# A nanobody against a colicin D immunity protein domain

The problem at this site was to cover a largely nonpolar helical surface, built from leucine, valine and proline, while accommodating the charged side chains scattered around it. The target was a colicin D immunity protein domain-containing protein from Actinomycetota. All structures were predicted, and every binding outcome was computed from them rather than measured.

Target sequence: MGKQWWSSWVLAVTPYGVLLRLLIDGRISGEEFEVVFLPLYKKDSTQWSPEIFDVLDGLFADVDDFCSDPDLLIKVGGIDELELRRRATLAFERLSALAG

Starting nanobody: QVQLVESGGGLVQPGGSLRLSCAASGFLENFILMNWYRQVPGQGLEWVTSITYFGATAYADSVKGRFTVSRDNPKSTVSLQMNSLKPEDTGVYYCMAIDLDDYYEEHWGQGTQVTVSS

Numbering runs sequentially along each chain, not by an antibody scheme. Each candidate was compared with the parent sequence, meaning the best design up to that point.

## CDR2 and its neighbors

The first candidate combined L33V and S50Y in the nanobody, where Leu33 of CDR1 had rested on the target's Pro15, and Ser50 of CDR2 on its Val18. Predicted affinity was much lower, and the complex could not be modelled reliably. Tyrosine may have crowded a space suited to serine, or valine may have fallen short.

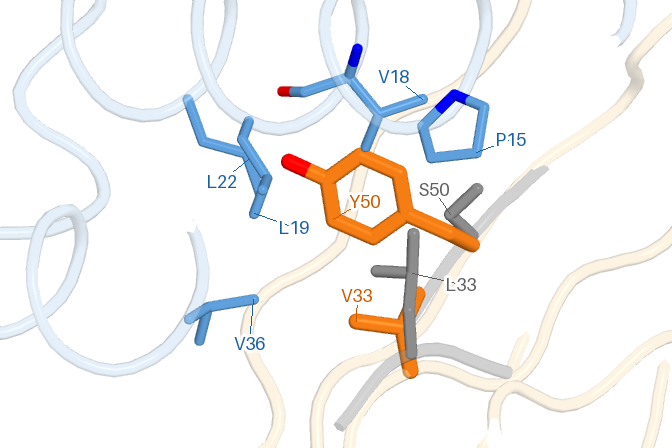
L33V and S50Y, overlaid on the parent's pose near target Pro15 and Val18, with old side chains gray, new ones orange and target residues blue. Here and below, any dashes link polar atoms that lie close in one sampled model; some don't hold up in repeat predictions, and the text doesn't count them.

Next came F54L and I98T. The binder's Phe54 had lain against target Glu32 and Val36, and Ile98 of CDR3 against target Pro15 and Leu40. This candidate scored far below the parent sequence, with no dependable binding geometry. Both replacements removed nonpolar surface, a plausible cost here.

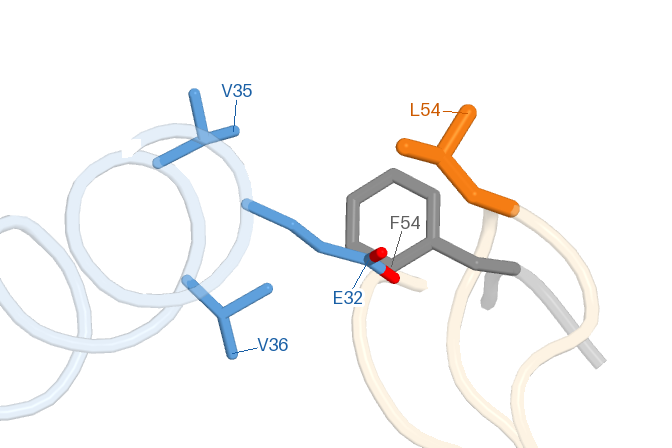
F54L beside target Glu32, Val35 and Val36.

T52I altered a CDR2 threonine that only grazed target Leu22, while F54Y added a hydroxyl to the ring against target Glu32 and Val36. Predicted affinity was lower. Ile52 did settle against Leu22, but Tyr54 kept only Glu32, suggesting that losing Val36 outweighed the gain.

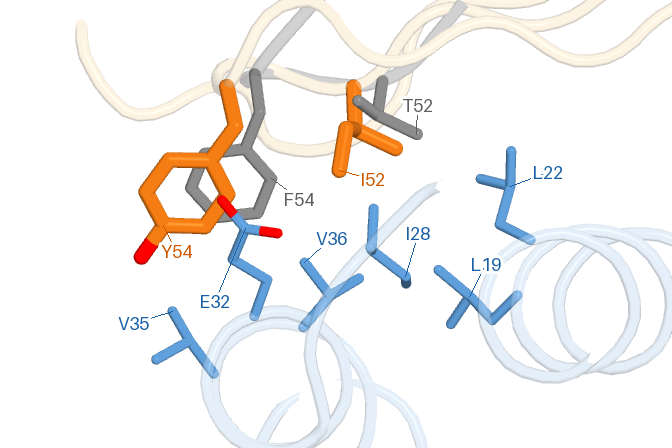
F54Y and T52I among target Leu22, Glu32 and Val36.

F54H changed the same ring, this time with T57F, which replaced a threonine hydrogen-bonded to the target's loop residue Arg27. The pair scored well below the parent sequence and gave no trustworthy placement. Histidine was perhaps too polar for Val36, and phenylalanine could supply no side-chain hydrogen bond.

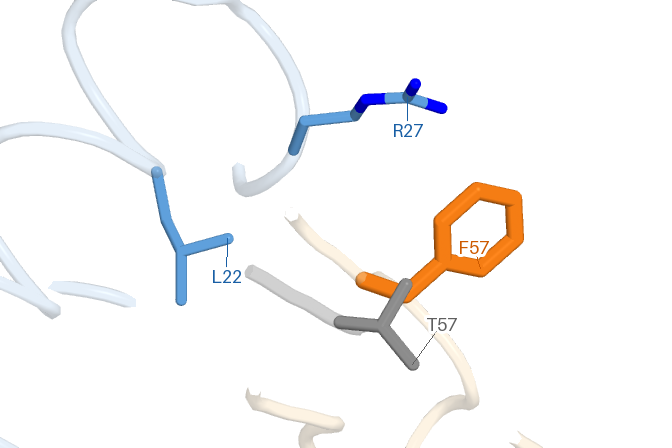
T57F near target Leu22 and Arg27.

## CDR1 and the edges of the site

I32M replaced a CDR1 isoleucine touching target Val36, and Y104P a CDR3 tyrosine spanning target Leu40, Lys43 and Asp44. Predicted affinity fell, and the binding mode became uncertain. Proline removed a broad ring and restricted the backbone, either of which could have mattered, although the methionine was not tested separately.

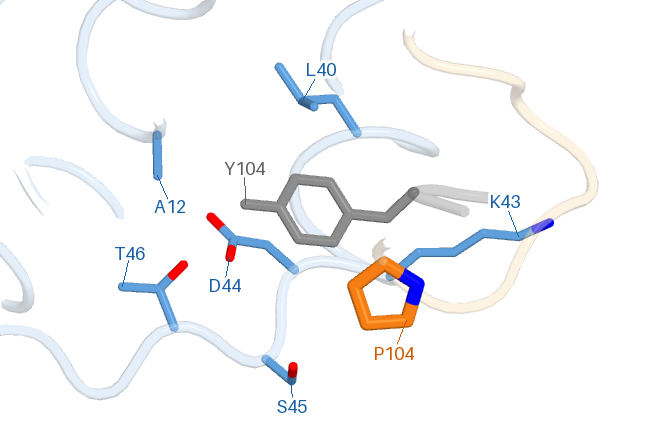
Y104P near target Leu40, Lys43 and Asp44.

A58L enlarged a CDR2 alanine lying on target Leu22, and Y103F took the hydroxyl from a CDR3 residue that just brushed target Lys43. The candidate scored about level with the parent sequence. Leu58 additionally reached target Val18 and Arg21, while Phe103 stayed peripheral; the contacts did not explain why wider coverage brought no benefit. The starting design remained the parent.

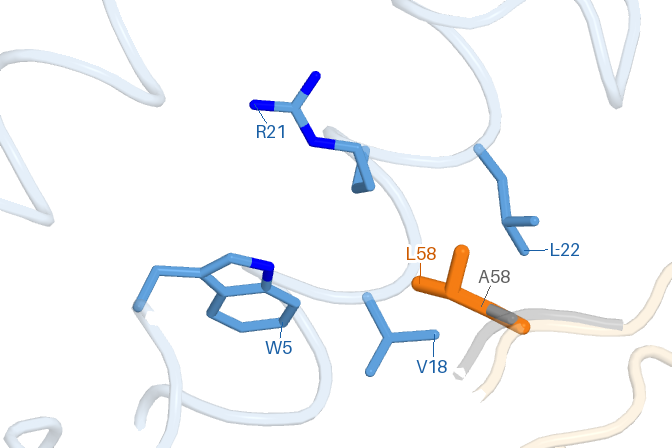
A58L with target Val18, Arg21 and Leu22.

In CDR1, I32L and L33M changed the residues touching target Val36 and Pro15, respectively. Predicted affinity was higher, and both were carried forward. Leu32 kept Val36, Met33 moved onto target Val18 and Leu19, and the binder's Leu100 gained target Leu40 and Lys43. Flexible, unbranched methionine probably fitted the nonpolar surface more closely, though the credit belonged to the pair.

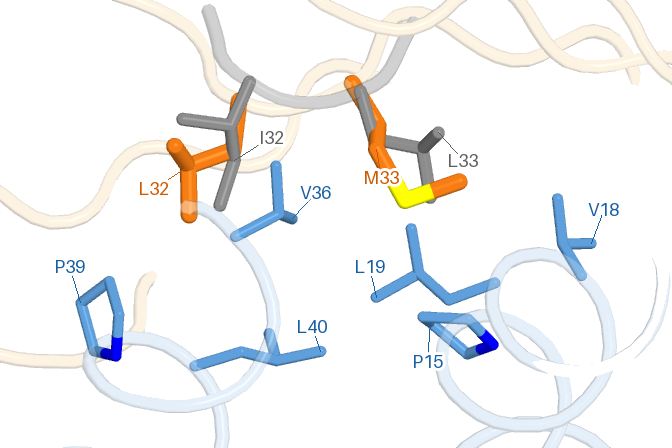
L33M and I32L with target Pro15, Val18, Leu19 and Val36.

L32A and F54Y followed, at a point when the binder's Leu32 touched target Val36 and its Phe54 touched target Ile28, Glu32 and Val36. This candidate scored far below the new parent sequence. Ala32 scarcely reached Val36, and Tyr54 lay against target Glu32 and Val35 instead. Uncovering Val36 from both sides was the likely cost.

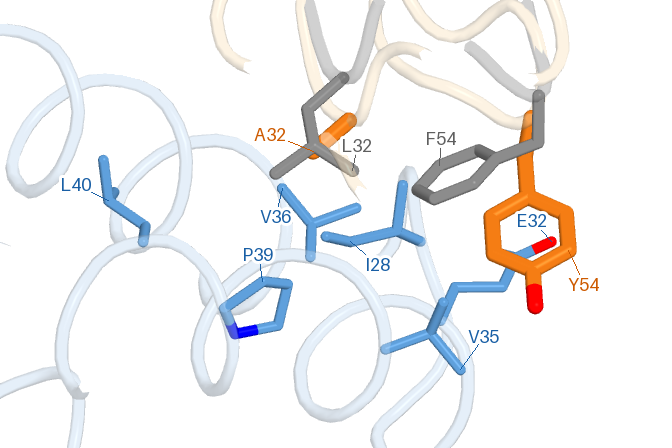
F54Y and L32A around target Glu32, Val35 and Val36.

## The nonpolar center

Y53D changed a CDR2 tyrosine that skimmed target Val35 and Val36, and I98Y changed the isoleucine on target Pro15. Predicted affinity dropped sharply, with no convincing complex. Aspartate may have been unwelcome beside valines on an acidic helix, and tyrosine may have been too bulky at 98.

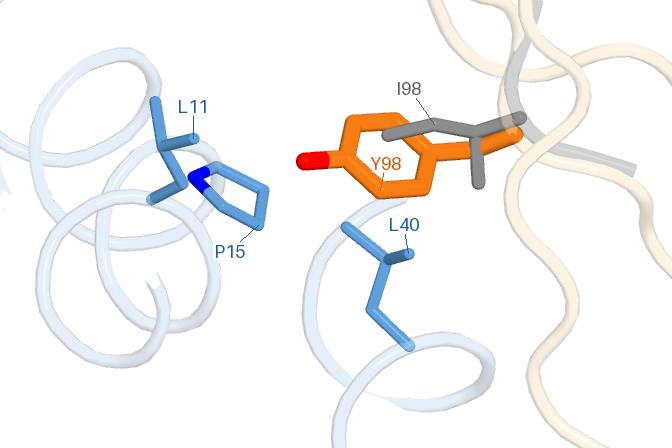
I98Y near target Leu11, Pro15 and Leu40.

M33E and L100R introduced charges. The binder's Met33 had covered target Val18 and Leu19; its Leu100 had met target Pro39, Leu40 and Lys43, with a backbone hydrogen bond to that lysine. The result scored far below the parent sequence and could not be placed with confidence. Glutamate would presumably lose hydration against the nonpolar patch, while arginine would face another positive charge.

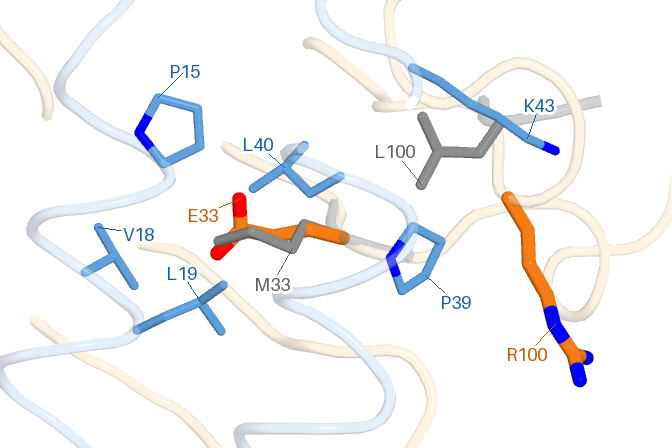
M33E and L100R, overlaid on the parent's pose near target Val18, Leu19 and Lys43.

L32V shortened the leucine on target Val36, and A56M lengthened the CDR2 alanine on target Leu22. Predicted affinity was much lower, leaving the geometry unresolved. Both replacements were nonpolar, so the likelier problem was shape: too little reach at 32, too much bulk at 56, or both.

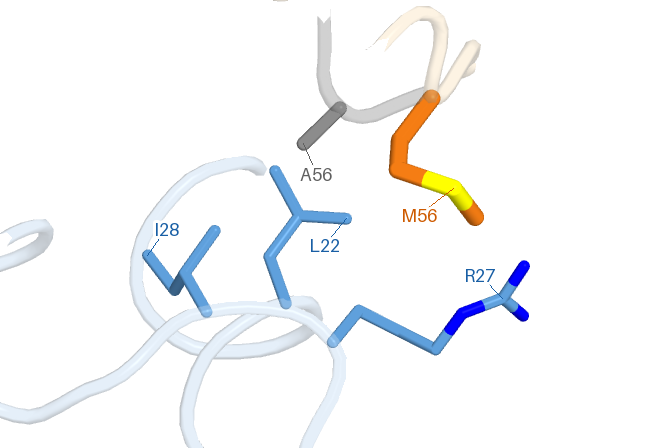
A56M beside target Leu22, Arg27 and Ile28.

Another candidate carried L32R and F54I, replacing two side chains that shared target Val36, the ring also touching target Ile28 and Glu32. It scored far below the parent sequence, and no reliable arrangement emerged. A charge beside valine and the loss of a flat ring were both plausible causes.

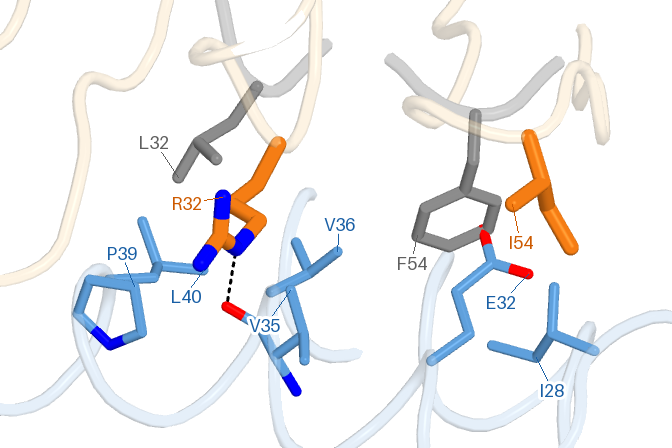
F54I and L32R around target Ile28, Glu32 and Val36.

## CDR3 and the flanks of CDR2

A58L, at the alanine on target Leu22, returned with E106F, at a CDR3 glutamate that had no stable target partner. Predicted affinity was higher, and this became the parent sequence. Leu58 contacted target Trp5, Val18, Arg21 and Leu22, and Phe106 found target Pro15.

Elsewhere, the binder's Leu32 gained target Pro39, and its Trp47 and Ala60 gained target Trp6. Its Thr57 lost a hydrogen bond to target Arg27, and its Leu100 lost target Leu40 and Lys43. Added nonpolar coverage probably outweighed those losses. The earlier neutral result with A58L hinted at Phe106, but the background and accompanying replacement had differed.

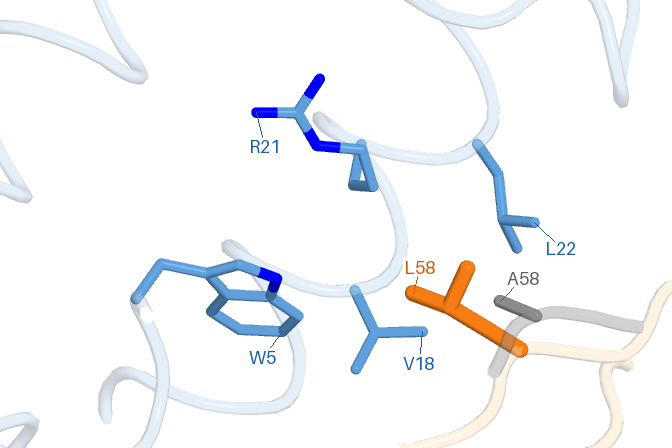
A58L with target Trp5, Val18, Arg21 and Leu22.

Y53I replaced a tyrosine only marginally touching target Val36, and E105I another CDR3 glutamate without a consistent contact. The candidate scored above the parent sequence, and both replacements were kept. Ile53 remained marginal, whereas Ile105 lay against target Lys43 and Asp44.

The binder's Leu100 regained Lys43, and its Phe106 shifted from target Pro15 toward Asp44, while Leu58 and Ala60 let go of the target tryptophans. Removing a negative charge near Asp44 may have helped, although Y53I could also have contributed.

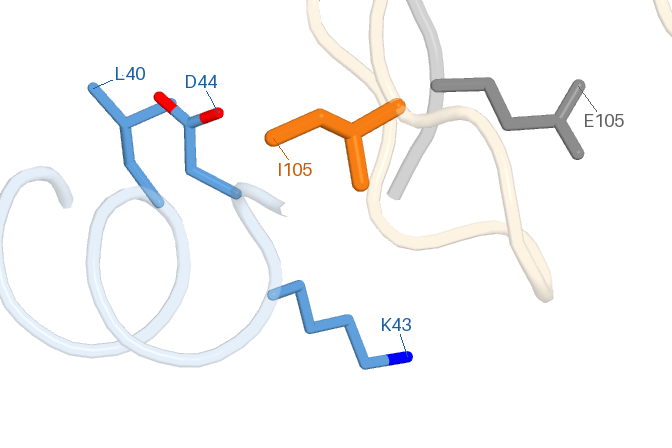
E105I beside target Leu40, Lys43 and Asp44.

F54V and A56N changed the ring now covering target Glu32, Val35 and Val36, and the alanine on target Leu22. Predicted affinity was far lower, and the model offered no credible pose. Valine probably covered too little, while asparagine would have put a polar amide against leucine.

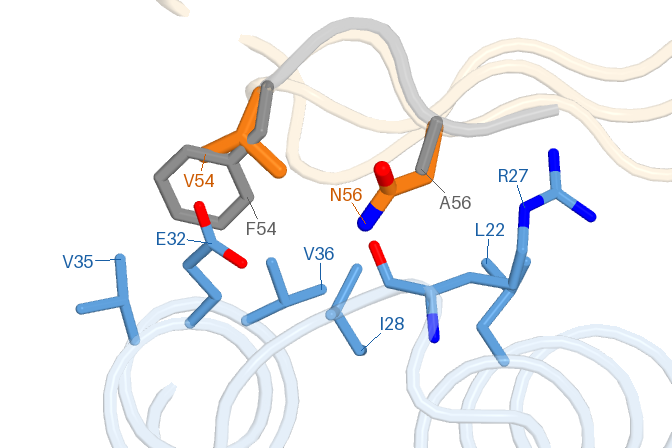
A56N and F54V, overlaid on the parent's pose near target Leu22, Glu32 and Val36.

L100A and I105A trimmed CDR3, where Leu100 had touched target Pro39 and Lys43, and Ile105 target Lys43 and Asp44. Predicted affinity was essentially unchanged, and the parent sequence stayed. Ala100 preserved the backbone hydrogen bond to Lys43, Ala105 still touched that lysine, and the binder's Asp102 added a backbone bond to it. Side-chain bulk apparently mattered little here.

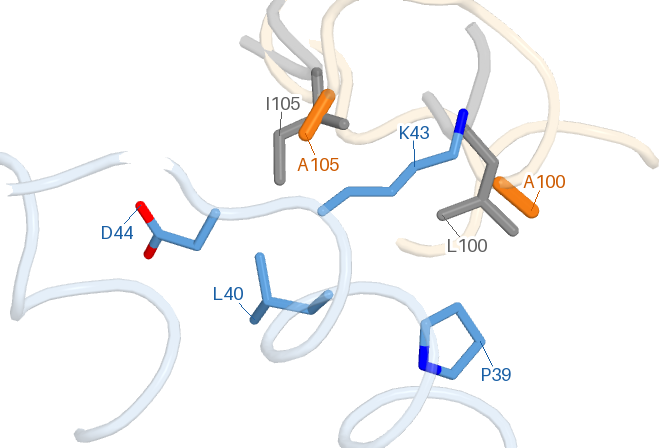
L100A and I105A near target Pro39, Lys43 and Asp44.

F54G removed the ring over target Glu32, Val35 and Val36, while I105T changed the isoleucine against target Lys43 and Asp44. This candidate scored far below the parent sequence. The nanobody shifted, and neither new residue held a lasting contact. Its Tyr104 gained target Leu40, its Phe106 traded Leu40 and Asp44 for target Pro15, and its Leu100 lost Lys43. Since alanine had been tolerated at 105, the missing ring was the stronger suspect.

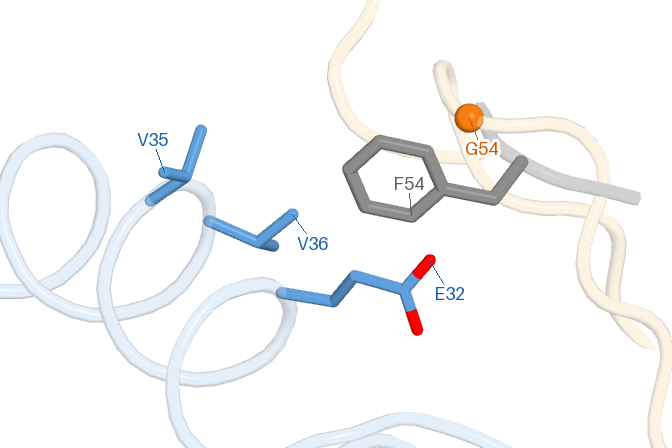
F54G beside target Glu32, Val35 and Val36.

## The whole interface

The best design carried I32L, L33M, Y53I, A58L, E105I and E106F. Its predicted affinity was much higher than the start's, and its interface was modelled with confidence.

Final nanobody: QVQLVESGGGLVQPGGSLRLSCAASGFLENFLMMNWYRQVPGQGLEWVTSITIFGATLYADSVKGRFTVSRDNPKSTVSLQMNSLKPEDTGVYYCMAIDLDDYYIFHWGQGTQVTVSS

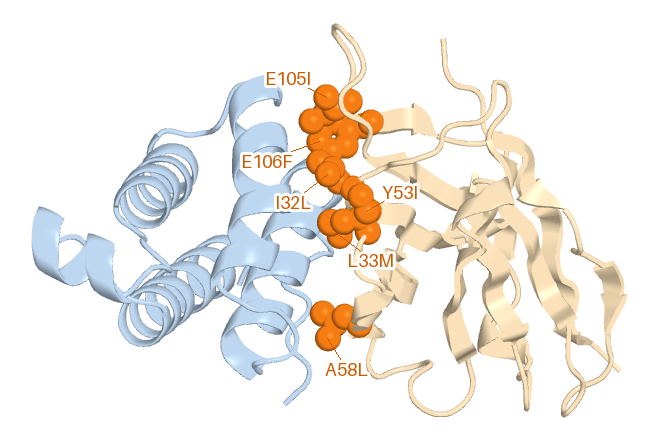
The final complex, with the target pale blue, the binder pale orange and side chains differing from the start as orange spheres.

The predictions favored well-fitted nonpolar side chains: binder Leu32 on target Val36 and Pro39, Met33 across target Pro15, Val18, Leu19 and Val36, and Ile98 on target Pro15 and Leu40. They favored Phe54 over target Glu32, Val35 and Val36, since every candidate replacing it scored lower, though always with a second replacement. Framework Tyr37, Leu45, Trp47 and Trp108, never varied, together covered target Leu11, Thr14 and Val18.

Around that center, the models favored small residues at binder positions 50 and 56, accommodated leucine at 58, and retained backbone hydrogen bonds from 57 to target Arg27 and from 100 to target Lys43. Nonpolar residues were preferred to glutamate at 105 and 106, although alanine sufficed at 100 and 105. The changes to avoid, judging from these paired replacements, were charges on the nonpolar surface, extra bulk at 50, 56 or 98, and anything that uncovered the target's Val36.